Fitting an antibody Fv to an XRE family transcriptional regulator

Burying a nonpolar side chain is usually favorable, while burying a charge without a partner is costly. This site on an XRE family transcriptional regulator from Betaproteobacteria poses both problems, because its helices and loops interleave hydrophobic residues with charges of both signs. All structures and binding effects here come from computation rather than measurement.

Target sequence: MKTRVIDGIEIEESSGNVYADLGMPDAEEMLVKCHLAMKIEEIIKSRRWTQQQAAEVLGMPQPKLSKMLRGQFRGISQAKMLECLNLLGRDVQIVVGPARRTRARAAGRLDVVFA

Starting Fv: VH: QVQLQQSDAELVKPGASVKISCKASGYTYTFSQIHWVKQKPEQGLEWIGYIIIQTGTTKYNEKFKGKATLTADKSSSTAYMQLNSLTSEDSAVYFCKMGIDGYWGQGTTLTVSS VL: DIVMTQSQKFMSTSLGNRVSVTCKASQNGPILIAWFQQKPGQSPKTLIYSDTSRFSGVPDRFTGSGSGTDFTLTINNVQSEDLAEYFCQQSLRGVLTFGGGTKLEIK

Predicted structure:
């Protein structure tokens, strides 16, 4: 998520789903994976690990990790990405939100929230 | 808040098997490794293995392959550890713990007595 | 397998003092360190995770430090409730190994 500060006020500049803005057919799935990959990268950077060291921690080949962190994760399951977070010491909770309004208009959304 | 509740203490005979449970409670579904740890008096802590309840994925300490079998029930959020061919060396307190650095269960004391 | 060594089996101190519990890994590598407190008859409780991060509810007088192969849990202003055994733990690829423990006694 990209933000700017104008007169002390933080303003968000994105539409919320870049893949939907690009018209991709699997945009919601891609957005979830994107957020998971970004968090994995954030944790790796906070540890100041090289990608080779991070690959060792995650038990995957470094080329596969590199592809995942660059956004080439269509072939990597969400479960595998959650396992990566577990290996980095993060438990992941799945929270089902309340029912939407009574209007029959839109399907529920899948959001990723980091505590 | 997530809590881990383990089954009650067990007294069993040599050669038997036992199944210890670890239930993750709370109103949230947690994708996490459930680790099992053995503690004998005066011998410290020894890692047995883990299971991810949601996927059934397991990893074992090589020393416990054949001794311990880890299973899970997704619908009840419960992990199980079965210990086979029990001997007095298996007498210990067994803990489950969530994640590599998270919450610990209360422990289950296993006594193997002839 | 990575061996975690806590060379001090016992430590003795007075209330209000500063103590350091040390833990040494057998090899240098990208590992995650946690520290646990265990009081007699109780399950372990997490104090420190990811080397330096304090677990929820842990007083700030507990701090974790270290890098490479040498890691330290520091207890400032020791209180009577700190009478316990302290263990380090490393993790790599989901494999856990524990130090042998250090029992803290208060004179």
């Amino acid at each position: 998520m990209k933000t700017r500060v104008i007169d002390g006020i933080e303003i968000e500049e994105s539409s919320g789903n870049v893949y939907a803005d690009l018209g991709m057919p699997d945009a919601e799935e891609m957005l979830v994976k994107c957020h998971l990959a970004m968090k994995i990268e954030e944790i790796i950077k906070s540890r100041r690990w090289t990608q080779q060291q991070a690959a060792e921690v995650l038990g995957m080949p470094q080329p596969k990790l590199s592809k995942m962190l660059r956004g080439q994760f269509r072939g990597i399951s969400q479960a595998k990405m959650l396992e990566c977070l577990n290996l980095l010491g993060r438990d992941v909770q799945i929270v089902v939100g309340p029912a939407r309004r009574t209007r029959a208009r839109a399907a529920g959304r899948l959001d990723v929230v980091f505590a | 808040q997530v809590q881990l509740q383990q089954s009650d203490a067990e007294l069993v005979k040599p050669g038997a098997s036992v199944k210890i449970s670890c239930k993750a409670s709370g109103y949230t579904y947690t994708f996490s490794q459930i680790h099992w740890v053995k503690q004998k008096p005066e011998q410290g802590l020894e890692w047995i293995g883990y299971i991810i309840i949601q996927t059934g994925t397991t990893k074992y300490n090589e020393k416990f392959k054949g001794k311990a079998t880890l299973t899970a029930d997704k619908s009840s959020s419960t992990a199980y550890m079965q210990l086979n061919s029990l001997t007095s060396e298996d007498s210990a307190v067994y803990f489950c713990k969530m994640g590599i650095d998270g919450y610990w269960g209360q422990g289950t004391t296993l006594t193997v007595s002839s | 397998d990575i061996v975690m060594t806590q060379s001090q089996k016992f430590m003795s101190t007075s209330l209000g003092n500063r103590v350091s519990v040390t833990c040494k890994a057998s090899q240098n590598g990208p590992i995650l360190i946690a520290w646990f407190q265990q009081k007699p008859g109780q399950s372990p409780k997490t104090l420190i995770y990811s080397d330096t991060s304090r677990f929820s509810g842990v007083p700030d007088r507990f701090t974790g430090s270290g890098s490479g192969t040498d890691f330290t849990l520091t207890i400032n202003n020791v209180q009577s409730e700190d009478l316990a055994e302290y263990f380090c733990q490393q993790s790599l690829r989901g494999v856990l190994t524990f130090g042998g423990g250090t029992k803290l006694e208060i004179k």

Numbering is sequential along each chain. Binder residues are marked VH or VL, and unmarked residues belong to the target. Each design is built on, and compared with, the best one so far, called the incumbent.

Design 1. VH Asp101Thr changes a CDR-H3 residue that only grazes Gly89. Predicted binding is essentially flat against the starting Fv, which remains the incumbent. Threonine grazes Gly89 too, while VH Phe31 picks up Ala79 and VH Ile100 picks up Leu87. The acid here appears dispensable.

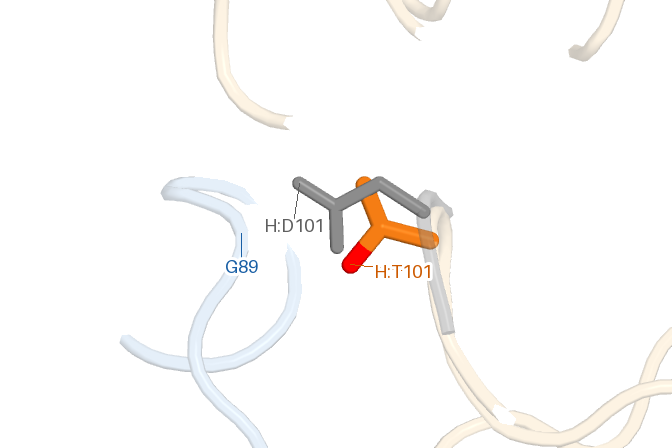
VH Asp101Thr beside Gly89, with the old side chain gray, the new one orange and the target blue. Only one of the repeated predictions is pictured each time, with dashes for its possible hydrogen bonds; the description keeps to bonds found in a majority of the models.

Design 2. VH Phe31Val is paired with VH Gln33Trp in CDR-H1. The phenylalanine lies against Leu82, Glu83, Asn86 and Val92, and its backbone hydrogen-bonds to the last two; the glutamine touches Asn86. The pair is predicted to be detrimental to binding and is dropped. Tryptophan engages Asn86 and Leu87, but valine scarcely reaches Asn86, and the hydrogen bonds from VH Tyr29 to Ile94 and VH Ser32 to Asp91 vanish. Losing the ring may unseat the loop, although either swap could contribute.

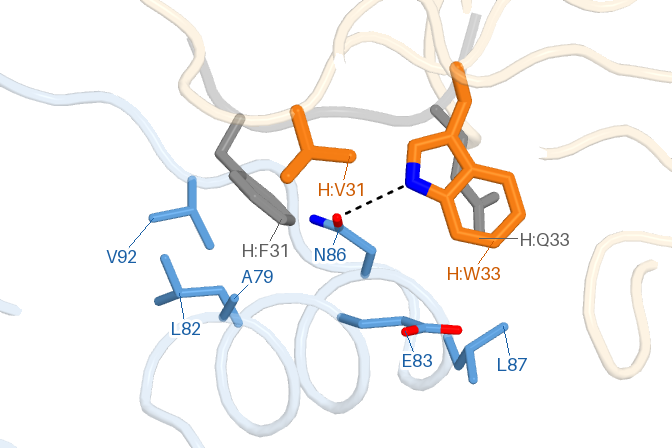
VH Phe31Val and VH Gln33Trp near Leu82, Glu83, Asn86, Leu87 and Val92.

Design 3. VH Phe31Tyr adds a hydroxyl to that ring. It comes with two CDR-L3 swaps: VL Leu92Gly, at a contact with Val57, and VL Gly94Phe, at the edge of Leu87. This variant's modelled hold on the target is far weaker, and it is discarded. No reliable pose emerges, so a buried hydroxyl, lost packing and crowding all remain possible causes.

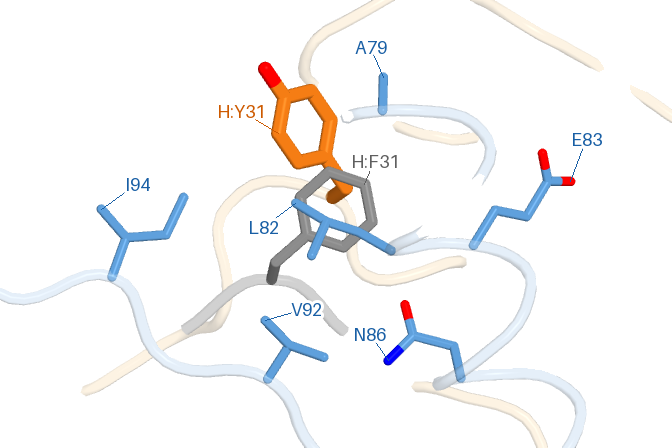
VH Phe31Tyr among Ala79, Leu82, Glu83, Asn86 and Val92.

Design 4. VL Leu92Phe enlarges the side chain resting on Val57. Predicted binding rises, and this becomes the incumbent. The ring covers both Glu56 and Val57, and neighboring VL Arg93 now packs against both, although VL Pro30 loses Glu56. A broader nonpolar face probably fits this stretch of helix better.

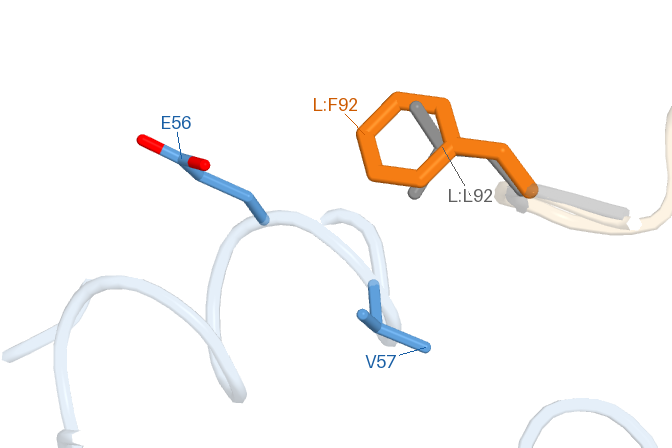
VL Leu92Phe against Glu56 and Val57.

Design 5. VH Thr30Asn, VH Ser32His and VH Asp101Thr come together. The threonine skims Asp91, Val92 and Gln93, the serine hydrogen-bonds to Asp91, and the aspartate borders Gly89. The set is predicted to be highly detrimental and is not kept. Asparagine finds no stable partner, histidine gives up Asp91, and VH Phe31 loses both backbone hydrogen bonds. Since VH Asp101Thr was harmless alone, suspicion falls on the CDR-H1 swaps.

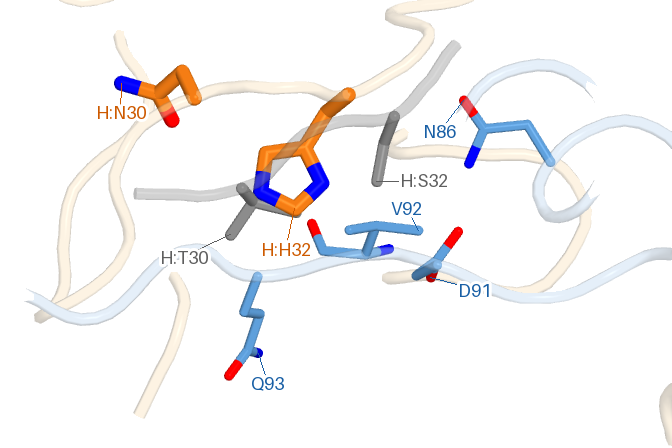
VH Ser32His and VH Thr30Asn near Asn86, Asp91, Val92 and Gln93.

Design 6. VH Asp101Asn turns the acid bordering Gly89 into an amide. The computed hold on the target is about the same, so the incumbent stays. Asparagine does hydrogen-bond to the Gly89 backbone, but such a bond may merely replace one with water.

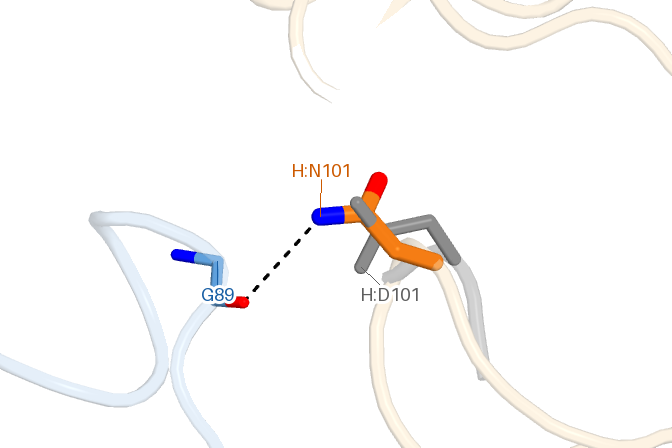
VH Asp101Asn beside Gly89.

Design 7. VH Tyr29Ser replaces a residue that packs on Ile94 and pairs with it backbone to backbone, while VH Ser32Ile replaces the partner of Asp91. Predicted binding falls sharply, and the incumbent stands. The complex has no dependable pose. A branched hydrocarbon may be too bulky beside Asp91, but the two swaps cannot be separated.

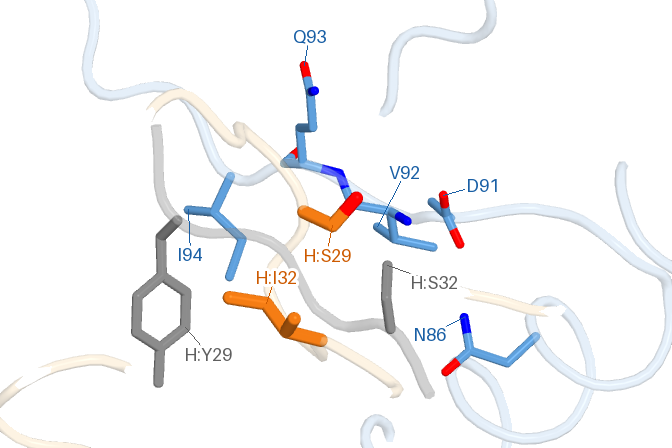
VH Tyr29Ser and VH Ser32Ile overlaid on the incumbent's pose, near Asp91, Val92, Gln93 and Ile94.

Design 8. VH Tyr29His revisits the Ile94 contact, and VL Ser50Asp changes a CDR-L2 residue that just brushes Arg47. The pair is predicted to benefit binding, and both swaps enter the incumbent. Histidine keeps the backbone bond to Ile94 without the packing, and the new aspartate joins VL Asp51 in forming salt bridges to Arg47. The added charge pairing is the likelier explanation, though neither swap is tested alone.

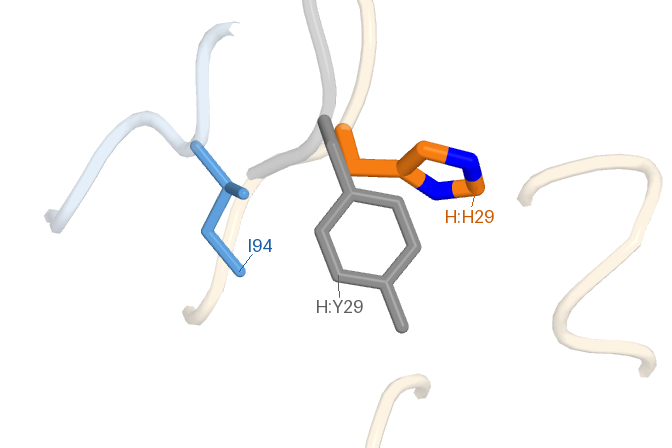
VH Tyr29His beside Ile94.

Design 9. VH Ser32Ala, VL Arg93Ala and VL Leu96Ala trim three side chains. The serine rests on Asp91, the arginine packs on Glu56 and Val57 and hydrogen-bonds to the Glu56 backbone, and the leucine has no lasting target contact. The predicted hold is much weaker, and the swaps are set aside. Without a credible pose, the contacts cannot show which loss matters.

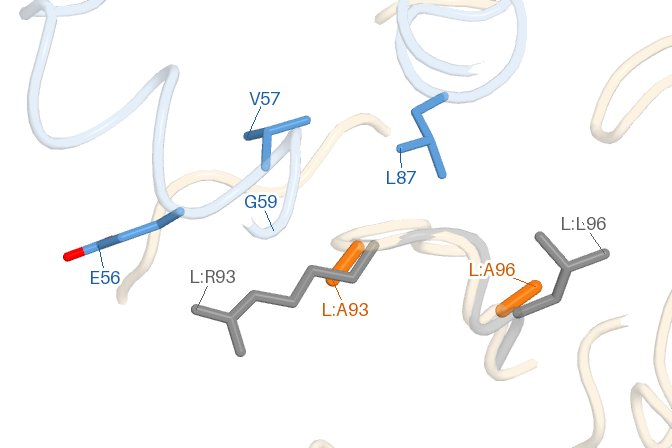
VL Arg93Ala and VL Leu96Ala overlaid on the incumbent's pose, near Glu56, Val57 and Leu87.

Design 10. VH Ile100Gln puts a polar side chain where CDR-H3 packs against Gly89. Modelled binding stays level, and the incumbent is retained. Glutamine leans on Leu87 instead, apparently trading one modest contact for another.

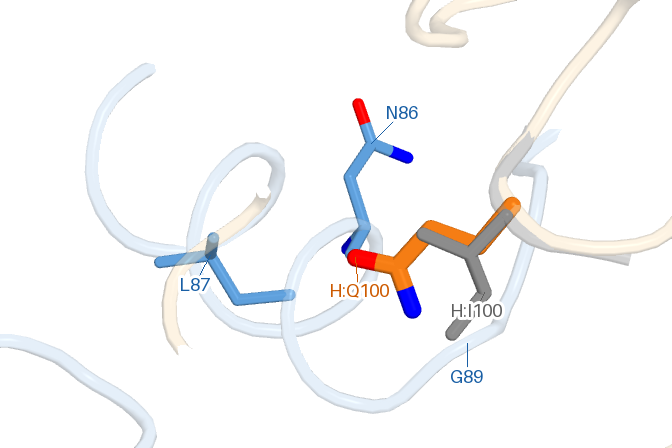
VH Ile100Gln near Asn86, Leu87 and Gly89.

Design 11. VL Leu32Asp alters a CDR-L1 residue nestled against Arg47, Trp49 and Leu88. The swap is predicted to be severely detrimental and is rejected. No trustworthy pose is found. Although Arg47 offers a countercharge, aspartate probably loses the nonpolar packing and pays heavily to shed water beside Trp49 and Leu88.

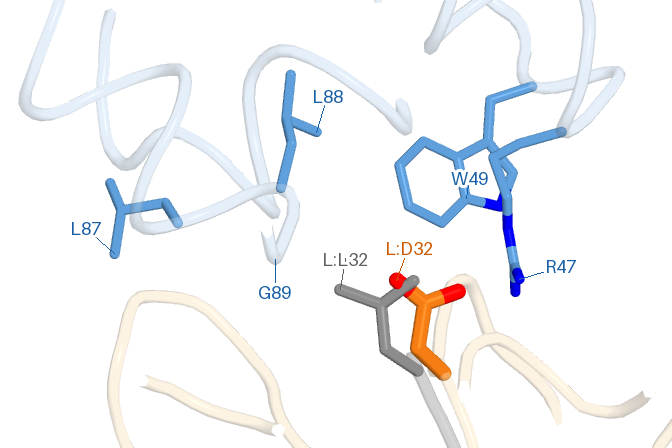
VL Leu32Asp overlaid on the incumbent's pose, near Arg47, Trp49 and Leu88.

Design 12. VL Pro30Phe replaces a contact with Trp49, Gln53 and Val57, and VL Asp51Trp replaces a salt bridge to Arg47. The modelled hold is weaker, so neither is kept. Phenylalanine touches the same three residues as proline, and tryptophan packs on Arg47 and Trp49. However, the salt bridge is gone, and VL Ile31 and VL Leu32 also lose Arg47. Aromatic bulk seems a poor substitute for that network, though the proline swap may share the cost.

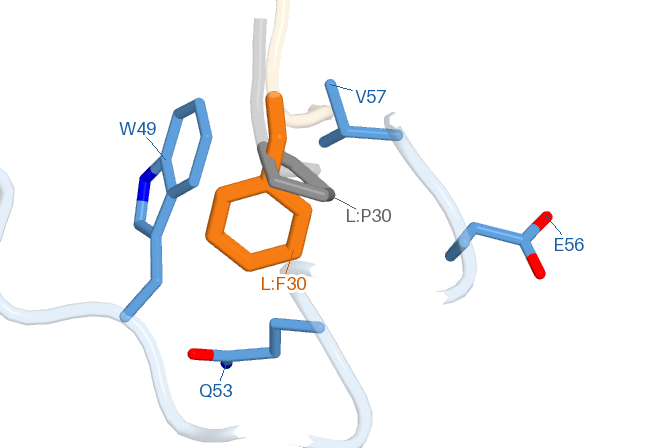
VL Pro30Phe against Trp49, Gln53, Glu56 and Val57.

Design 13. VH Ser32Ala and VH Ile100Gln are combined, at the contacts with Asp91 and Gly89 respectively. Predicted binding changes little, and the incumbent remains. Alanine still packs on Asp91, while glutamine only skirts Asn86, Leu87 and Gly89. Small size may matter more than the hydroxyl at VH position 32, and this swap alone is unlikely to explain design 9.

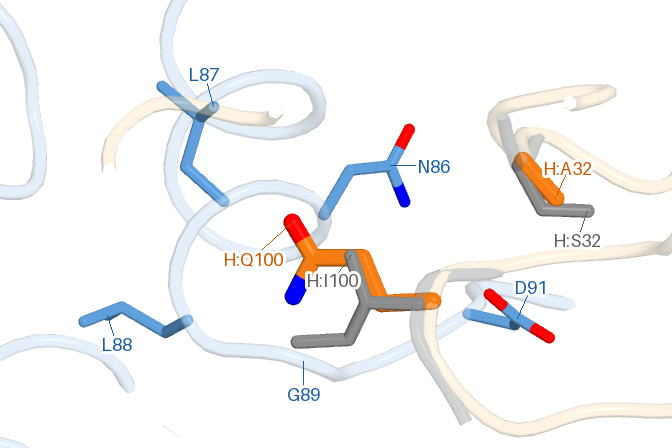
VH Ser32Ala and VH Ile100Gln near Asn86, Leu87, Gly89 and Asp91.

Design 14. VH Phe31Ile replaces the ring lying across Ala79, Leu82, Glu83 and Asn86, and VH Ser32Leu enlarges the neighbor of Asp91. The pair is predicted to harm binding greatly and is abandoned. No convincing pose remains. The result fits a need for a flat ring followed by a small residue, without isolating either.

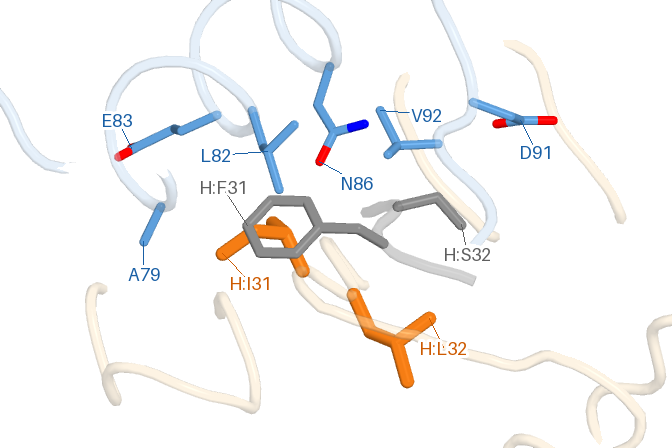
VH Phe31Ile and VH Ser32Leu near Leu82, Glu83, Asn86, Asp91 and Val92.

Design 15. VH Asp101Gly removes the side chain bordering Gly89, VL Gly29Lys changes a CDR-L1 residue with no steady contact, and VL Arg93Ala trims the arginine on Glu56 and Val57. The predicted hold is stronger, and all three are carried forward. Lysine forms a salt bridge with Glu56, alanine keeps Val57, and glycine makes no stable contact. In CDR-H2, VH Thr55 and VH Thr57 gain contacts with Glu83. The salt bridge plausibly helps, but credit belongs to the set. Tolerance of VL Arg93Ala here suggests that design 9 suffered from VL Leu96Ala or from its particular combination.

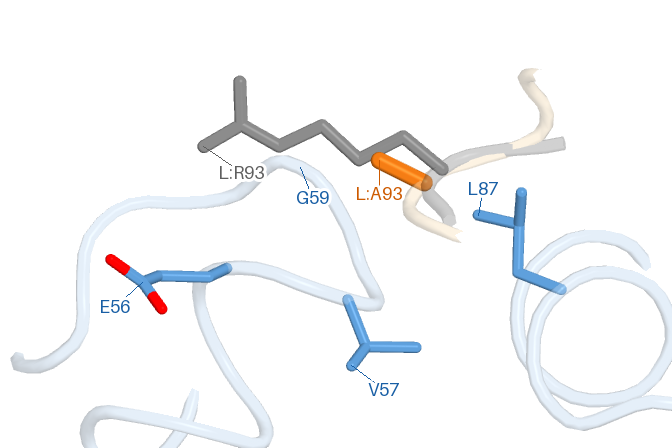
VL Arg93Ala near Glu56, Val57, Gly59 and Leu87.

Design 15 is the best overall, with a confidently modelled interface and far better predicted binding than the starting Fv. It carries VH Tyr29His, VH Asp101Gly, VL Gly29Lys, VL Ser50Asp, VL Leu92Phe and VL Arg93Ala.

Final Fv: VH: QVQLQQSDAELVKPGASVKISCKASGYTHTFSQIHWVKQKPEQGLEWIGYIIIQTGTTKYNEKFKGKATLTADKSSSTAYMQLNSLTSEDSAVYFCKMGIGGYWGQGTTLTVSS VL: DIVMTQSQKFMSTSLGNRVSVTCKASQNKPILIAWFQQKPGQSPKTLIYDDTSRFSGVPDRFTGSGSGTDFTLTINNVQSEDLAEYFCQQSFAGVLTFGGGTKLEIK

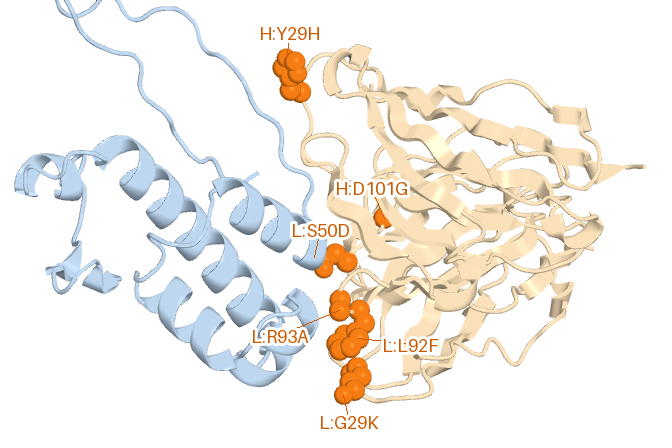
The final complex, with the target pale blue, the binder pale orange and side chains that differ from the start as orange spheres.

Against this target, the predictions favor nonpolar anchors flanked by matched charges. On VH, they favor phenylalanine at 31 against Ala79, Leu82, Glu83 and Asn86, serine or alanine at 32 beside Asp91, and intact CDR-H1 backbone bonds to Asn86, Val92 and Ile94. On VL, they favor leucine at 32 against Trp49 and Leu88, phenylalanine at 92 over Glu56 and Val57, acids at 50 and 51 for Arg47, and lysine at 29 for Glu56. VH positions 100 and 101 appear permissive.

The clearest thing to avoid is an acid at VL 32. On the evidence of combined swaps, the predictions also argue against replacing VH Phe31, enlarging VH Ser32, trading VL Asp51 for an aromatic residue, or trimming VL Leu96 merely because it makes no steady contact with the target.